Tuning a minibinder against the centipede toxin Er6a

The target is U-scoloptoxin(16)-Er6a, from the centipede Ethmostigmus rubripes. The site takes in its N-terminal strand, along with neighbouring strands and loops.

The target sequence, possibly one domain of the protein: WLSIGKIAIKDGKCDPKNGNLYAIGEKWYNDEDCFEITCIQGDKGSVAQQVASCPVHAVKPGCELVFPGGTYPKCCPYYECPNS

The starting 75-residue minibinder: MYAVVFEDKDIYWFHLGSSTREEALRIAIRILRAVSGSELDLKLENFRVYRVSREELEELAKMSVSELRKRFLGN

All structures and outcomes here are computed, with no affinity measurements behind them. The binder's second strand pairs with the target's N-terminal strand, while its first and third helices touch nearby surfaces. Each round mutates the parent sequence, meaning the best design so far, and mutations carry forward only when they improve on it.

What does Y to N at position 12, in the binder's second strand, do?

Prediction: The design ranks lower. Y12 rests against target G5 and K6 and shares a backbone hydrogen bond with K6, whereas asparagine only grazes them. Binder D10 also loses its salt bridge to target K6, so the ring probably helps seat this end of the strand.

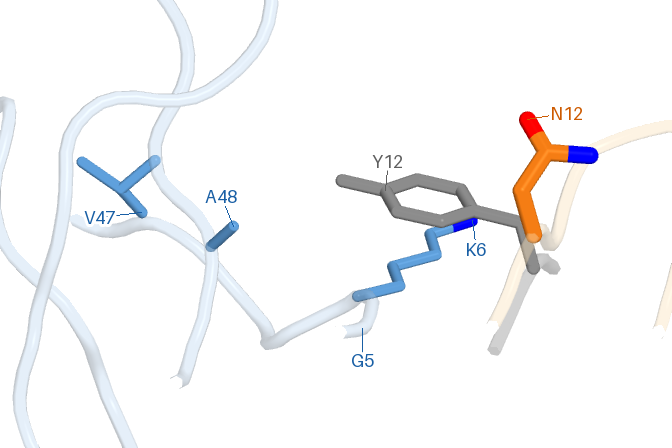
Y to N at position 12, old side chain gray and new orange, with target G5, K6, V47 and A48 in blue. Only one of the repeated predictions is pictured each time, with dashes for its possible hydrogen bonds; the discussion ignores those that don't recur across predictions.

How about L to I at loop position 40, with A to Q at position 61 in the second helix?

Prediction: The ranking hardly moves. Neither residue at position 40 holds a lasting target contact. The longer glutamine settles against target L2, which alanine only brushes, but the pair brings no net gain.

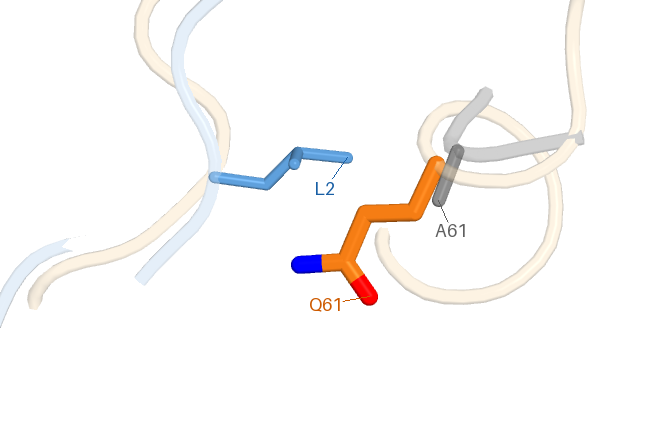
A to Q at position 61, beside target L2.

What follows from F to Y at position 14, in the second strand?

Prediction: The mutation is predicted to be harmless. Both residues make a backbone hydrogen bond with target I4. Tyrosine also leans against I4, without apparent benefit.

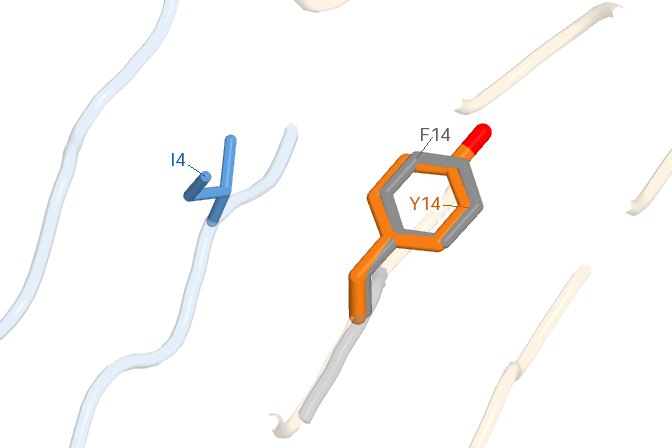
F to Y at position 14, beside target I4.

How does the third helix take V to N at position 65 and R to N at position 69?

Prediction: The modelled interface deteriorates sharply, and the binder can no longer be placed reliably. In the parent sequence, V65 sits against target G42 and R69 forms a salt bridge with target D43. Asparagine offers neither a nonpolar surface nor a positive charge, and either loss could be responsible.

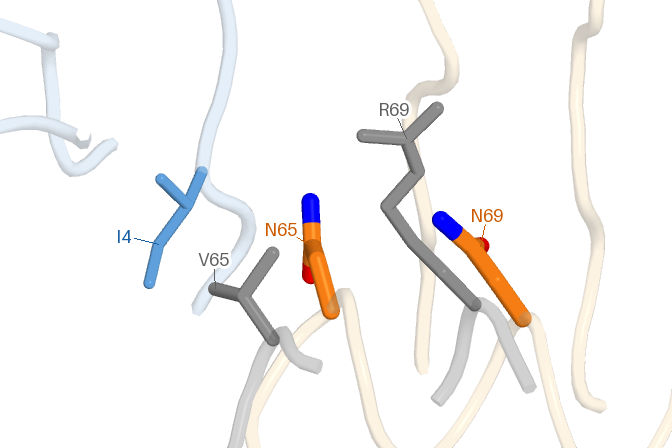
V to N at position 65 and R to N at position 69, with target I4 and the old binder overlaid on the new pose.

What about W to Y at position 13 and V to I at position 49, in the second and third strands?

Prediction: The design scores about level with the parent sequence. W13 spans target S3, I4, G5, Q49 and V51. The smaller tyrosine keeps the S3 to G5 stretch, while binder I31 picks up target V51, perhaps compensating. Position 49 stays out of the interface.

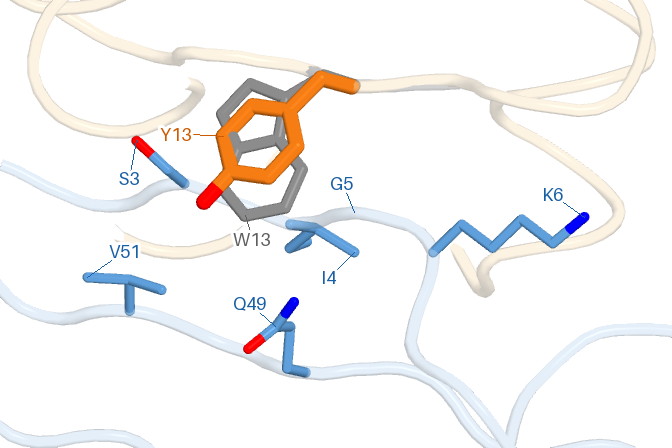
W to Y at position 13, with target S3 to K6, Q49 and V51.

Does anything come of I to V at strand position 11 and D to P at loop position 41?

Prediction: The predicted effect is neutral. Isoleucine and valine, both branched residues suited to strands, merely skim target K6. Position 41 has no stable target contact before or after.

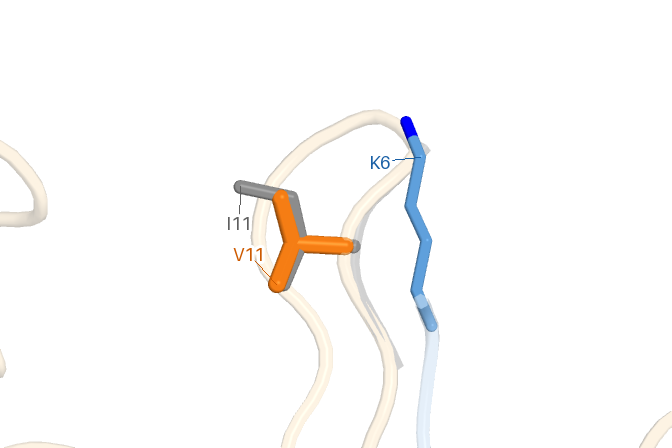
I to V at position 11, near target K6.

What happens with F to I at position 14 and A to V at position 34, in the first helix?

Prediction: The design ranks about the same. Isoleucine preserves the backbone bond to target I4, suggesting that no ring is needed here. Valine keeps alanine's contact with target F35 and also reaches D33, while binder D10 loses its salt bridge.

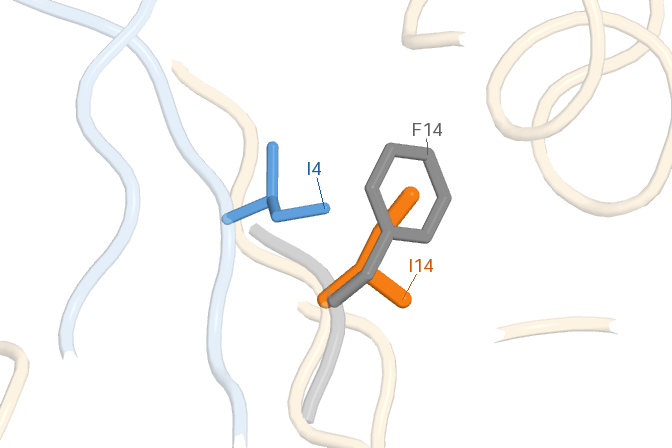
F to I at position 14, beside target I4.

How does W to Y at position 13 fare alone?

Prediction: It is predicted to be harmless. Tyrosine trades tryptophan's broad coverage for contact with target S3, including a hydrogen bond. Binder I31 again takes up target V51, so the large indole ring looks dispensable.

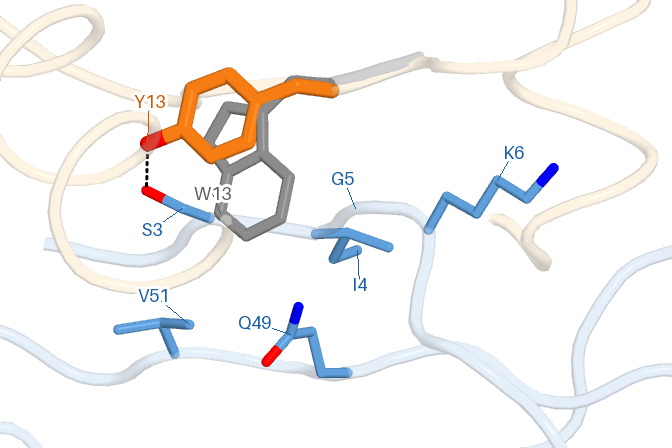
W to Y at position 13, with target S3 to K6, Q49 and V51.

What about V to S at position 35, in the first helix?

Prediction: The modelled interface is essentially as good as before. Both side chains only graze target Q49 and V51, so the small, polar serine probably sacrifices little buried surface.

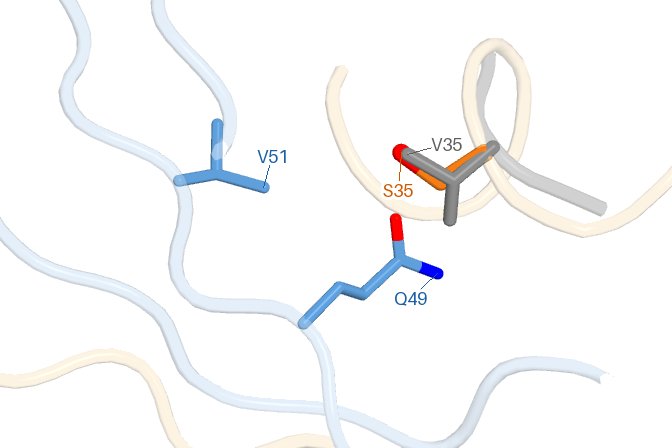
V to S at position 35, near target Q49 and V51.

What do V to L at position 65 and S to Y at position 66 do in the third helix?

Prediction: The predicted effect is negative. Leucine lies against target I4 instead of G42, and the bulky tyrosine gives up serine's hydrogen bond to target D43. Binder Y12 also loses its hold on target G5 and K6, backbone bond included, suggesting that the disturbance spreads to the paired strands.

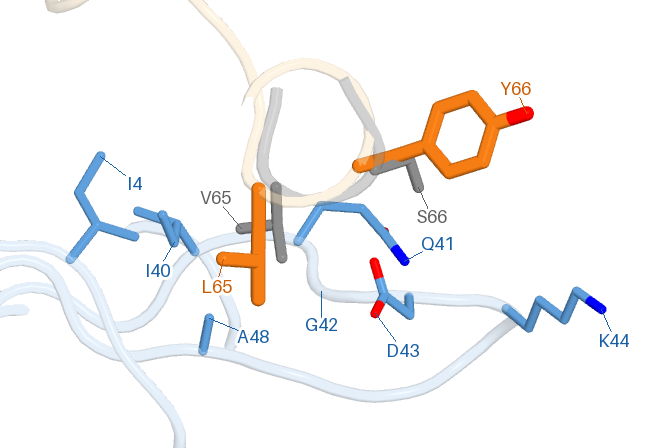
V to L at position 65 and S to Y at position 66, with target I4, I40 to K44 and A48.

How does A to Q at position 61 fare alone?

Prediction: The design ranks higher and becomes the parent sequence. Glutamine reaches target L2 where alanine falls short, plausibly using its methylene groups to cover the leucine. Binder I31 also gains target V51. Both contacts appear in round two as well, so they do not explain why the benefit vanishes alongside the mutation at position 40.

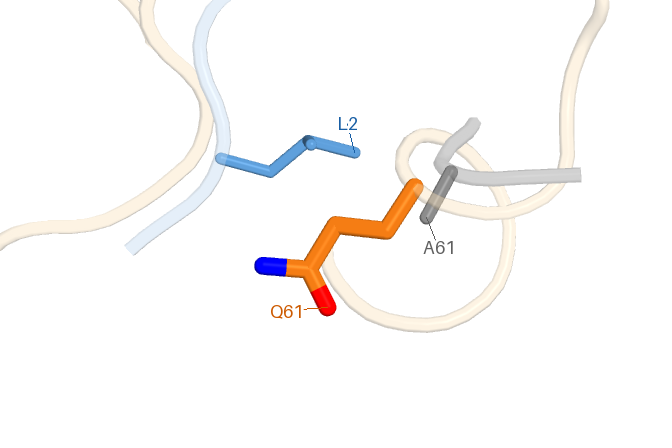
A to Q at position 61, beside target L2.

What comes of L to Y at strand position 16 with V to Y at position 65?

Prediction: The design scores below the parent sequence. Y16 keeps the backbone bond to target L2 and adds packing there. Y65 extends beyond valine's partners, target I4 and G42, to G5, D43 and A48. However, binder Y12 loses target G5 and its backbone bond to K6, so the added bulk may come at the expense of strand pairing.

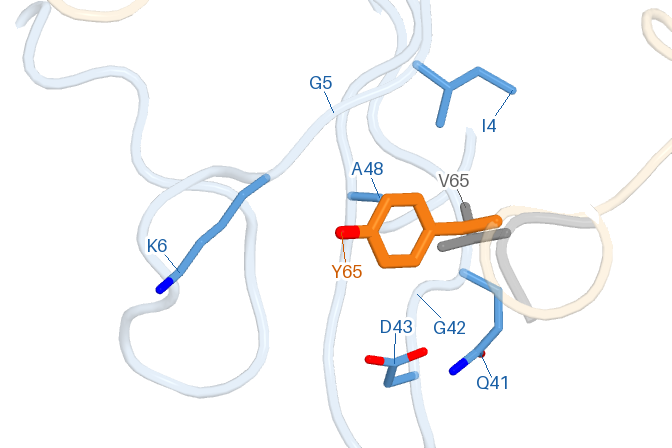
V to Y at position 65, with target I4 to K6, Q41 to D43 and A48.

And W to Y at position 13 with V to I at position 65?

Prediction: The design ranks far lower. Tyrosine drops tryptophan's contacts with target I7, Q49 and V51, while isoleucine touches target I4 and G42 just as valine does. The earlier tolerance of tyrosine casts suspicion on position 65 or the combination, though the parent sequence has since changed. The contacts do not explain so large a fall.

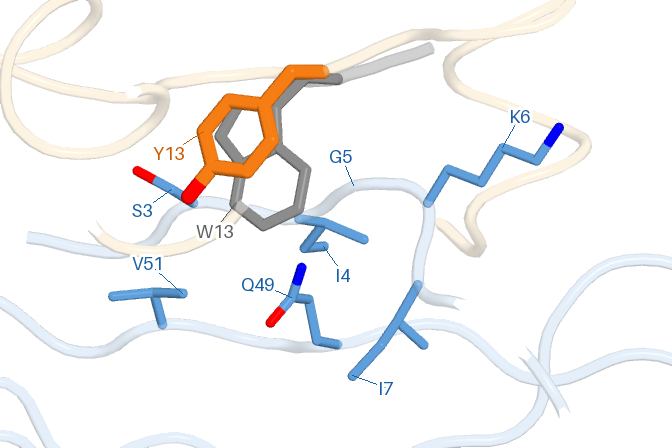
W to Y at position 13, with target S3 to I7, Q49 and V51.

How does the second strand take I to V at position 11 and W to L at position 13?

Prediction: The modelled interface improves, and both mutations join the parent sequence. Both side chains actually touch less: valine loses isoleucine's contact with target I7, and leucine only skims target S3 to G5. Elsewhere, binder D10 packs against target K6, and binder E23 gains hydrogen bonds to target W1 and the V56 backbone. Smaller residues may let the binder settle differently, but neither mutation can take sole credit.

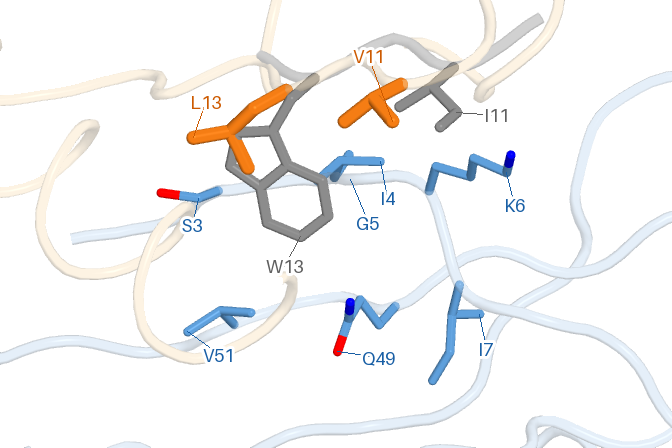
W to L at position 13 and I to V at position 11, with target S3 to I7, Q49 and V51.

What about I to N at position 27, in the first helix, with Q to L at position 61?

Prediction: The ranking holds roughly steady. Asparagine gives up most of isoleucine's contact with target W1 and V56, while leucine covers target L2 as glutamine does. Binder E23 loses its hydrogen bonds, perhaps offset by binder R30 gaining a salt bridge and a hydrogen bond with target D33.

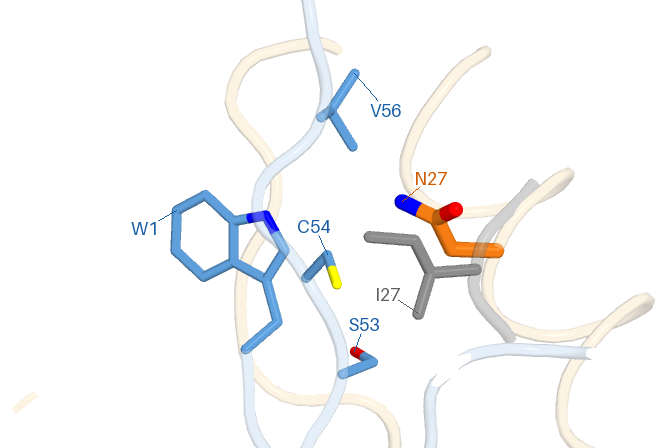
I to N at position 27, with target W1, S53, C54 and V56.

What follows from A to V at position 3, in the first strand, and K to G at loop position 9?

Prediction: The pair is predicted to be harmless. Neither position has a persistent target contact before or after, which fits the flat result.

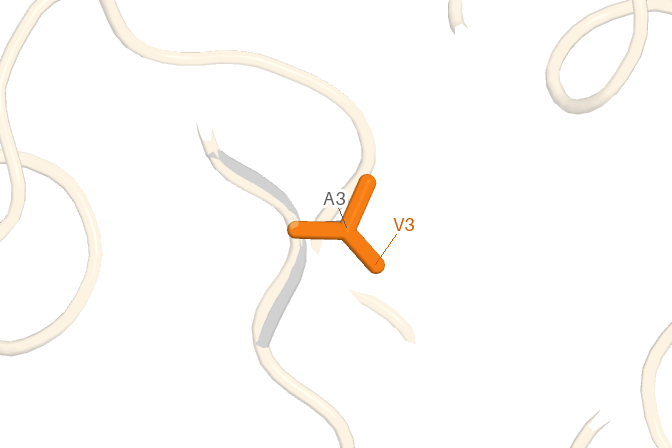
A to V at position 3, with no target residue close enough to draw.

What do S to L at loop position 19 and I to D at position 27 do?

Prediction: The predicted effect is slightly positive, and both mutations are kept. Leucine lies against target W1, which serine only brushes, and its nonpolar surface plausibly suits the ring. Aspartate keeps isoleucine's contact with target V56 but loses W1. Binder I31 regains target S3 as binder E23 loses its hydrogen bonds. The small gain cannot be assigned to either mutation alone.

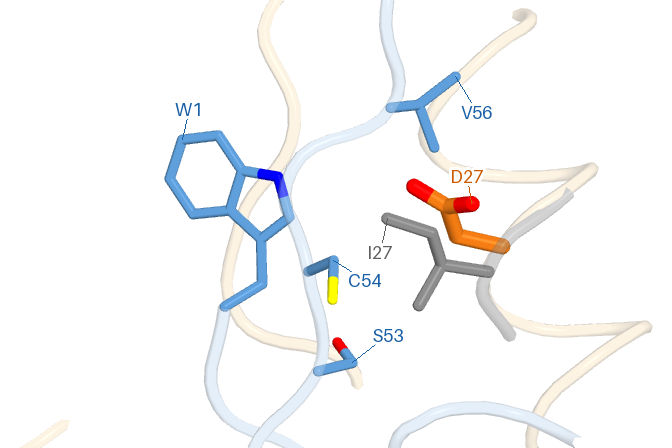
I to D at position 27, with target W1, S53, C54 and V56.

That round gives the best design overall, carrying V11, L13, L19, D27 and Q61. It ranks far higher than the start, although confidence in its predicted interface is only moderate.

Its sequence: MYAVVFEDKDVYLFHLGSLTREEALRDAIRILRAVSGSELDLKLENFRVYRVSREELEELQKMSVSELRKRFLGN

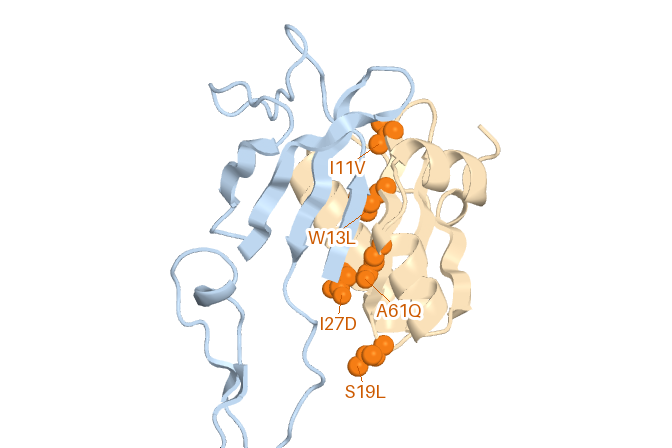
The final complex, with the target pale blue, the binder pale orange and side chains that differ from the start as orange spheres.

For this target, the predictions favor a binder strand whose positions 12, 14 and 16 pair through the backbone with target K6, I4 and L2. Tyrosine is preferred to asparagine at 12, while 14 accepts aromatic or branched side chains. Alongside, binder H15 hydrogen bonds to target S3, and the smaller V11 and L13 do well together.

Around that strand, the favored design covers nonpolar target side chains: W1 with binder L19, L2 with a long residue such as glutamine at 61, and F35 with binder I31 and A34. It also matches charges, setting binder D10, R30 and R69 against target K6, D33 and D43, respectively.

The predictions also favor leaving binder V65, S66 and R69 in place against target G42 and D43. Every replacement of V65, polar or larger, ranks lower, though each comes with a second mutation. Changes that undo binder Y12's backbone bond are likewise best avoided, even when they add contacts elsewhere.